Biochemist: The target is a bacterial DUF488 domain-containing protein: MARFRTKNLRRALTADYYTWKLTITTEMVNIGIKRIYDAPEERDGYRILVDRIWPRGVSKEDAELDEWAKEIAPSDKLRKWFDHDPDKFMEFDKRYRLELQEKEEKLNELREKAKENMLTLLYGAKDTEHNQAIVLKKILEN

The starting antibody Fv, with its heavy chain (HC) and light chain (LC) each numbered sequentially, is: VH: QVQLVQSGAEVKKPGASVKVSCKAFGYTDTVHPVHWVRQAPGQGLEWVGWIRPATGSTNYAQKFQGRVTMTRDTSISTAYMELSRLRSDDTAVYYCARRDQYDKGKYIWGQGTMVTVSS VL: DIQMTQSPSSVSASVGDRVTIACRASESIDNELNWYQQRPGKAPQLLIYAASRLGSGVPSRFSGSGSGTDFTLTINSLQPEDFATYYCQQSWDFVRTFGGGTKLEIK

Computed backbone of the complex, before any changes:
């Protein structure tokens, strides 16, 4: 599990430009995705729920959250429109990115947390491939 | 046998700070938060805050925002609570508490640390 | 912070009695309500969690009920060791809060 900010020095070969650029690129974010119903683990690091409504069947204490970030979860209108429909996921991705445009300060805060330790995006949906955590991970990694 | 052992009693003057430690024995999990709860003489329980040792993430009761800092050192299984700008009404027994790492129907409590604030 | 109101603040009872203690939350906390027992000079001990589940080693004469904002702790057939102070505590919010306590005294 030894991940270092400077492990990418393997590319730091030319003077100032590549060293500076590698320094920027070696500050990679560490982001995982996990259903809230799966057991909490130490390797999850910072555990953040990105659902607007509390998922059924899991207690707050058992979830072992660091944060419930309702404000960056999809709006109620967007969630209801999407209705877990995989055929709508490409459009959901686009609309969710638009909603997040007003949240850049929060997204940057999360990126900073994810540089130091794993940041695990938790969600309740059954579909592990078509949900807001998938989209949010892509946004945070850019 | 799992135990939480707290640092000894402290006597402080108003305006000072106090730092109470809570060391876990037989407890290796860093997922479950360490809670701090205080009880003034003859009074009820008052929740101060918690810290998750794995991440250092904290949450404090509104009353203590700006005066309390919780930290930890996972290499020695120890959590800390520091309370600053002490007042006489901060006189209390301060407990640390944590859910058992295997049994969610059980909480483990430290023995308590008496902090007395008097001029 | 979510406010927790306990009633009564004290109750006097005899061994063998049935005692009920109420706890009300200022907003819905679903079933995220715990009960603690504290004997004089001792640290608190978990009695009930998730509103109705018995803590480890807790006698079956203790029971909890309720959801939302209104909760009850019941002790059936009170025993001498049950004379203590009882606290409810919500764990719905990251910021936990305790009720004011209910002191159970021998009549």
């Amino acid at each position: 599990m030894a991940r270092f900010r400077t492990k990418n020095l393997r590319r730091a070969l030319t003077a100032d430009y590549y060293t500076w650029k590698l320094t920027i690129t070696t500050e990679m974010v560490n982001i995982g995705i996990k259903r809230i119903y799966d057991a909490p683990e130490e390797r999850d690091g910072y555990r953040i729920l990105v659902d607007r409504i509390w998922p059924r069947g899991v207690s707050k204490e058992d979830a072992e959250l660091d944060e419930w970030a309702k404000e960056i979860a999809p709006s109620d209108k967007l969630r209801k429109w999407f209705d877990h429909d995989p055929d709508k996921f490409m459009e959901f991705d686009k609309r969710y990115r638009l909603e997040l445009q007003e949240k850049e300060e929060k997204l940057n805060e999360l990126r900073e947390k994810a540089k130091e330790n794993m940041l695990t995006l938790l969600y309740g949906a059954k579909d592990t491939e078509h949900n807001q955590a998938i989209v949010l991970k892509k946004i945070l990694e850019n | 046998q799992v135990q939480l052992v707290q640092s000894g009693a402290e006597v402080k003057k108003p305006g000072a700070s106090v730092k109470v430690s809570c060391k876990a024995f037989g407890y290796t999990d860093t997922v479950h938060p360490v809670h701090w709860v205080r009880q003034a003489p003859g009074q009820g329980l008052e929740w101060v805050g918690w810290i998750r040792p794995a991440t250092g993430s904290t949450n404090y009761a509104q009353k203590f925002q700006g005066r309390v800092t919780m930290t930890r050192d996972t290499s020695i299984s120890t959590a800390y609570m520091e309370l600053s700008r002490l007042r006489s009404d901060d006189t209390a027994v301060y407990y640390c508490a944590r859910r058992d790492q295997y049994d969610k129907g059980k909480y483990i409590w430290g023995q308590g640390t008496m902090v007395t604030v008097s001029s | 912070d979510i406010q927790m109101t306990q009633s009564p603040s004290s109750v006097s009872a005899s061994v063998g009695d049935r005692v009920t203690i109420a706890c009300r939350a200022s907003e819905s906390i679903d079933n995220e309500l715990n009960w603690y027992q504290q004997r004089p000079g001792k640290a608190p001990q978990l009695l009930i969690y998730a509103a109705s589940r018995l803590g480890s080693g807790v006698p079956s004469r203790f029971s909890g009920s309720g959801s939302g904002t209104d909760f009850t702790l019941t002790i059936n057939s009170l025993q001498p060791e049950d004379f203590a102070t009882y606290y409810c505590q919500q764990s719905w919010d990251f910021v936990r809060t305790f009720g004011g306590g209910t002191k159970l005294e021998i009549k």

Structural biologist: All the structures and binding effects we discuss are predicted rather than measured.

Biochemist: LC S91 only grazes target K60 and E61. How does LC S91E look for binding?

Structural biologist: Poor; predicted binding deteriorates sharply. No reliable bound arrangement emerges, but a longer, negative side chain probably crowds or repels target E61.

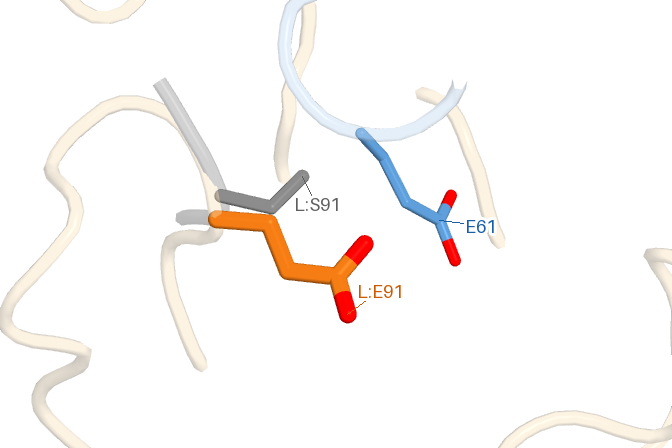
LC S91E is shown with the old side chain in gray, the new one in orange and target E61 in blue. Each close-up shows one of several predicted models, with close polar atoms joined by dashes; some don't hold up in repeat predictions, and the text doesn't count them.

Biochemist: LC F94 rests against target L65, D66, E67 and W68. Would LC F94Y likely compromise the hold on the target?

Structural biologist: Yes, severely, according to the prediction. The complex is too uncertain to read contacts from, though there may be no room for the added hydroxyl.

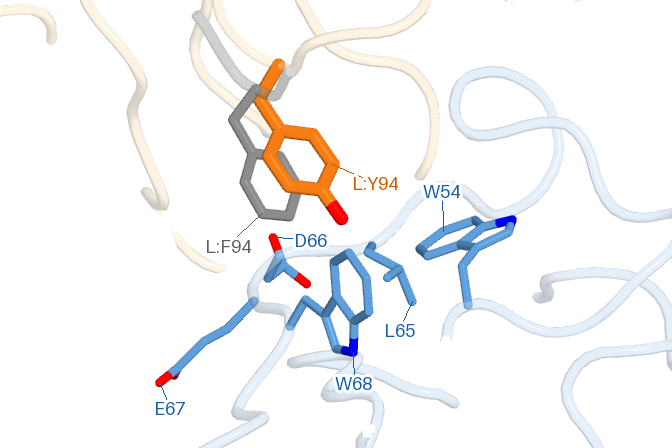
LC F94Y is shown with target W54, L65, D66, E67 and W68.

Biochemist: HC N59 brushes target D66. Is binding preserved, improved or reduced following HC N59G?

Structural biologist: Predicted binding is reduced. Glycine makes no lasting contact with the target. So faint a lost contact explains little, but glycine might also loosen this loop.

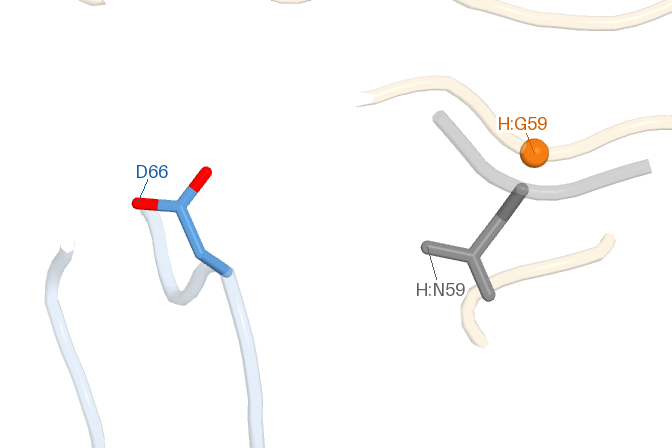
HC N59G appears with target D66.

Biochemist: LC W92 lies against target K60 and hydrogen-bonds to it through its own backbone, while LC S91 skims target K60 and E61. What happens to affinity with LC S91T/W92D?

Structural biologist: Computed affinity rises, and this design becomes the baseline. LC T91 still makes only glancing contact, while LC D92 lies against target K60 and forms a salt bridge with it. Charge pairing plausibly helps, although the replacements come together and neither can take sole credit.

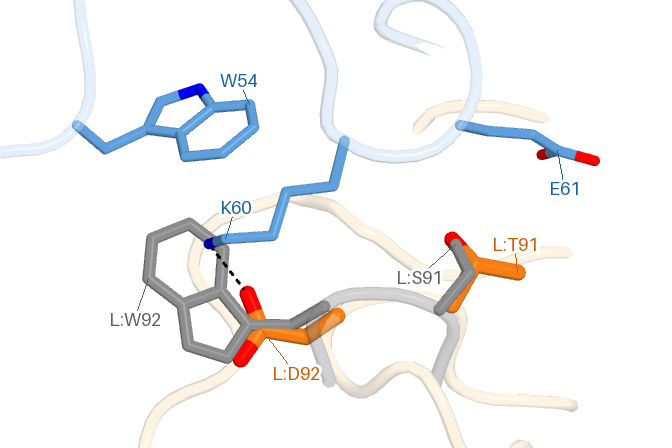
LC S91T/W92D is shown with target W54, K60 and E61.

Biochemist: With LC D92 now paired with target K60, how does LC D92F look for binding?

Structural biologist: Unfavorable; modelled binding weakens. Phenylalanine still touches target K60 but cannot form the salt bridge, suggesting that nonpolar contact is a poor substitute for charge here.

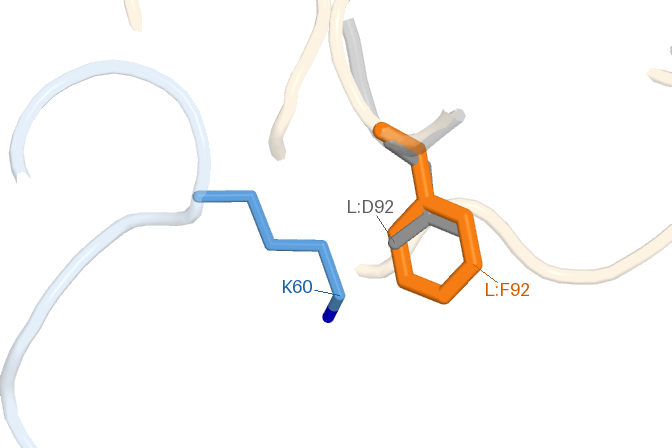
LC D92F appears with target K60.

Biochemist: HC W50 just reaches target L65, and HC Y107 sits against target E61 and hydrogen-bonds to it. Would HC W50Y/Y107N likely compromise the hold?

Structural biologist: Yes, the predicted hold loosens. HC Y50 keeps the faint contact, but HC N107 has no stable partner on the target. HC R99 also stops packing against target E61, while LC T91 starts. Asparagine may be too short to stand in for tyrosine, though either replacement could contribute.

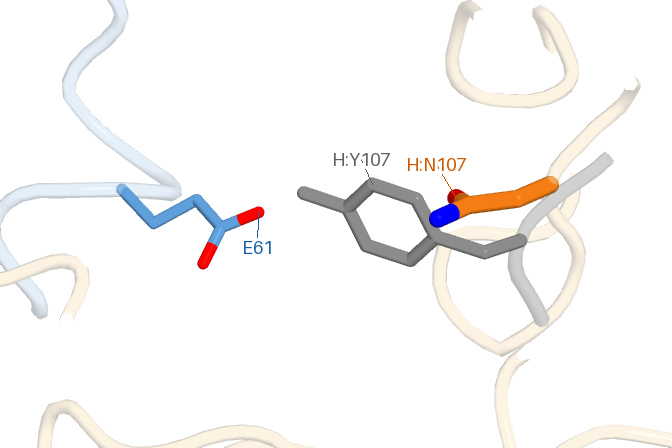
HC Y107N is shown with target E61.

Biochemist: LC T91 grazes target K60 and E61, and LC F94 covers target L65, D66 and E67 in this baseline. Is binding preserved, improved or reduced following LC T91K/F94M?

Structural biologist: Greatly reduced, in the prediction. LC K91 gains a salt bridge to target E61, and HC S57 meets target Y46, but LC M94 reaches only target L65 and D66. Lysine may be too bulky, the aromatic ring may be missed, or both. A new salt bridge does not guarantee a better design.

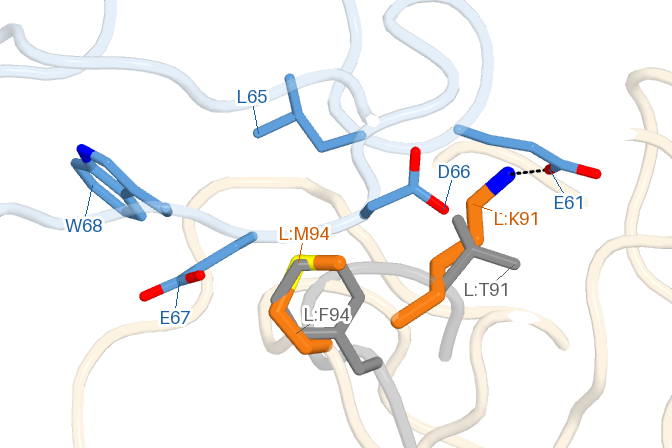
LC T91K/F94M is shown with target E61, L65, D66, E67 and W68.

Biochemist: LC D92 contacts target K60 and pairs with its charge. What happens to affinity when LC D92E is introduced?

Structural biologist: Predicted affinity falls. Glutamate keeps both the packing and the salt bridge, so the contacts don't explain it. Perhaps the longer side chain costs more to hold still.

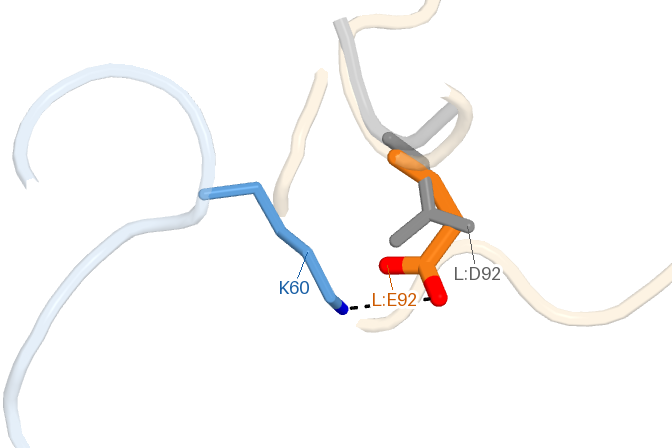
LC D92E appears with target K60.

Biochemist: HC R99 leans on target E61 and forms a salt bridge with target D62. How does HC R99I look for binding?

Structural biologist: Very poor; computed binding drops steeply. Isoleucine loses the bridge and hardly reaches target E61. Elsewhere, HC R52 loses its hydrogen bond to the target E64 backbone, HC Y107 its packing against target E61, and LC E32 its packing against target S59. LC D30 gains a salt bridge to target K60, but that apparently cannot offset removing a positive charge from this acidic patch.

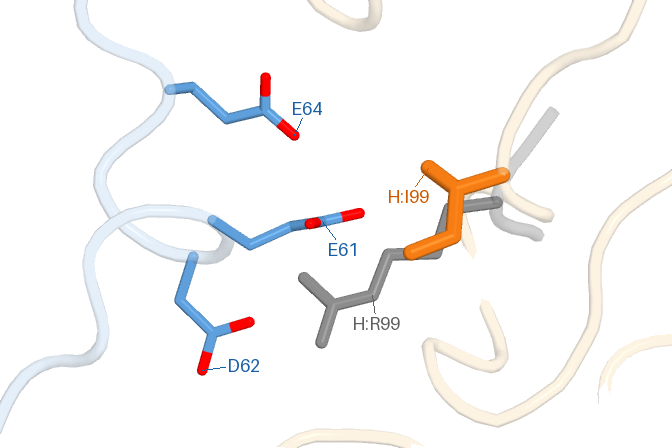
HC R99I is shown with target E61, D62 and E64.

Biochemist: HC T55 touches target G45 and hydrogen-bonds to target D66, while LC D92 bridges to target K60. Would HC T55L/LC D92P likely compromise the hold?

Structural biologist: Yes, a weaker hold is expected. HC L55 gives up the hydrogen bond and lies against target G45, Y46 and N117. LC P92 touches target K60 without a salt bridge. Target E61 gains a backbone hydrogen bond with LC E32 and packing from LC T91, but loses packing from HC Y107. The missing bridge may be responsible, though leucine's own effect cannot be separated out.

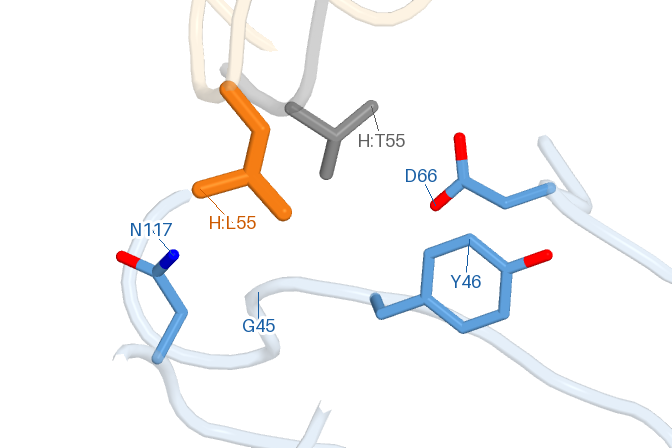
HC T55L appears with target G45, Y46, D66 and N117.

Biochemist: HC V31 nestles among target P40, E41, E42 and E64. Is binding preserved, improved or reduced following HC V31H?

Structural biologist: Modelled binding is reduced. Histidine touches target E64 and hydrogen-bonds to it, but loses the rest of that packing. Compact valine probably fits this surface better.

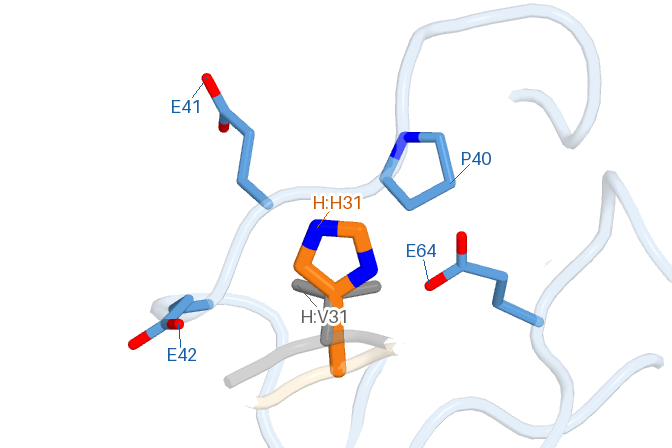
HC V31H is shown with target P40, E41, E42 and E64.

Biochemist: The baseline still has HC T55, against target G45 and hydrogen-bonded to target D66. What happens to affinity with HC T55V?

Structural biologist: Predicted affinity rises substantially, making this the new baseline. Valine loses the hydrogen bond but fits against target G45, Y46 and N117. HC S57 gains packing against target D66, while HC R52 loses its bond to the target E64 backbone and LC D92 its packing against target K60. Exchanging a hydroxyl for a methyl preserves the shape, so this spot seems to prefer nonpolar contact.

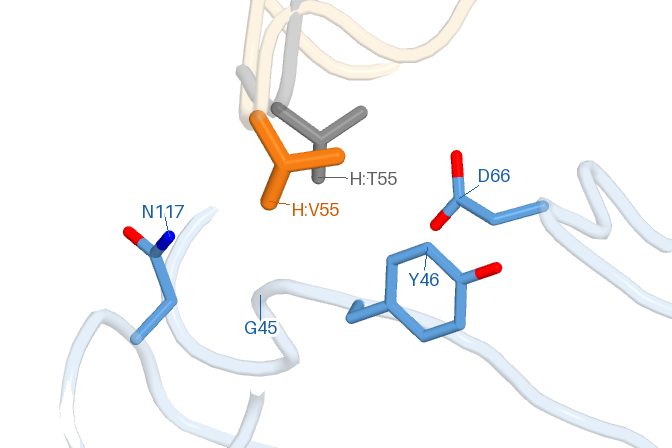
HC T55V appears with target G45, Y46, D66 and N117.

Biochemist: HC P33 makes only faint contact with target E64. How does HC P33K look for binding?

Structural biologist: Promising: predicted binding improves, and the replacement joins the baseline. HC K33 lies against target E64, bonds to it through its own backbone, and hydrogen-bonds to the target L65 backbone. Proline lacks a backbone NH, so supplying one probably helps. HC H32 loses its hydrogen bond to target E64, but HC T30 adds a backbone bond to target E42, HC R52 meets target R47, and HC R99 forms a salt bridge with target E61.

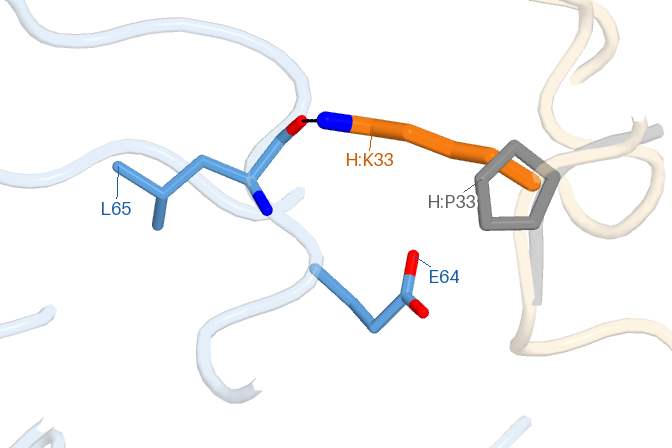
HC P33K is shown with target E64 and L65.

Biochemist: HC S57 touches target D66 and hydrogen-bonds to it. Would HC S57R likely compromise the hold?

Structural biologist: Unlikely; the predicted hold stays about the same, so the baseline keeps serine. Arginine touches target D66 and bonds to its backbone, while HC K33 loses packing against target E64. The added charge forms no salt bridge, which may be why it brings no clear gain.

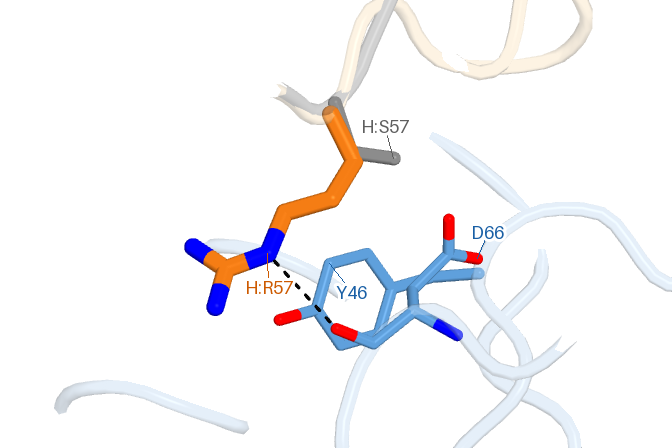
HC S57R appears with target Y46 and D66.

Biochemist: HC H32 rests on target E64. Is binding preserved, improved or reduced following HC H32R?

Structural biologist: Computed binding is roughly preserved, and histidine stays. Arginine makes the same contact, suggesting that either residue serves. The backbone bond from HC T30 to target E42, the bridge from HC R99 to target E61 and the packing of LC D92 against target K60 disappear, without evident cost.

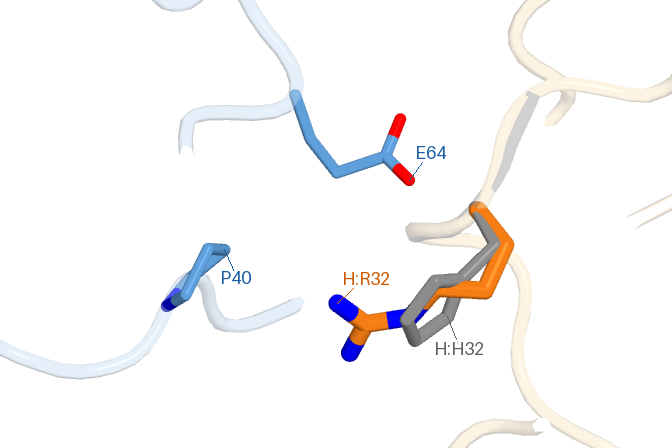
HC H32R is shown with target P40 and E64.

Biochemist: Which design ranks best overall?

Structural biologist: The one combining HC P33K/T55V with LC S91T/W92D. It is predicted to bind far better than the start, with a confidently modelled interface. Its sequence is: VH: QVQLVQSGAEVKKPGASVKVSCKAFGYTDTVHKVHWVRQAPGQGLEWVGWIRPAVGSTNYAQKFQGRVTMTRDTSISTAYMELSRLRSDDTAVYYCARRDQYDKGKYIWGQGTMVTVSS VL: DIQMTQSPSSVSASVGDRVTIACRASESIDNELNWYQQRPGKAPQLLIYAASRLGSGVPSRFSGSGSGTDFTLTINSLQPEDFATYYCQQTDDFVRTFGGGTKLEIK

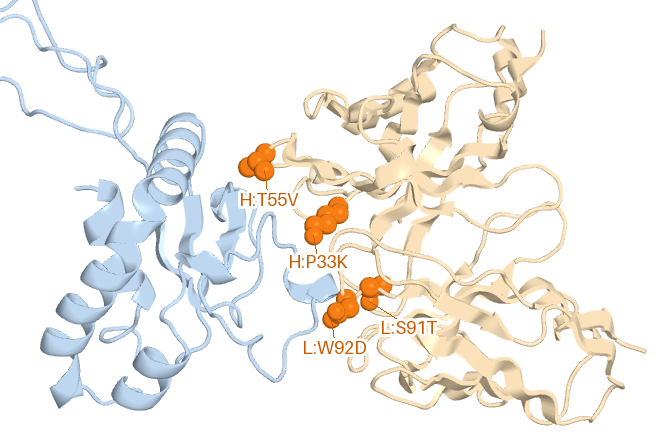
The whole final complex shows the target in pale blue, the binder in pale orange and the side chains that differ from the start as orange spheres.

Biochemist: What does this target want from a binder?

Structural biologist: The predictions favor matched charges around target K60, E61 and D62. Aspartate at LC 92 pairs with the lysine, while HC R99, HC K104 and LC R96 meet the acids, and HC Y107 hydrogen-bonds to target E61. Further along, HC K33 bonds to target E64 and L65, and HC R52 pairs with target D66.

They also favor closely fitted nonpolar side chains: valine at HC 31 against target P40 to E42, valine at HC 55 against target G45, Y46 and N117, and phenylalanine at LC 94 across target L65 to E67. HC 32 and HC 57 tolerate arginine without benefit.

They argue against losing the charge at HC 99, putting histidine at HC 31 or glycine at HC 59, and probably against long, charged residues at LC 91. Even conservative replacements such as LC F94Y and LC D92E weaken predicted binding, so exact fit appears to matter alongside charge.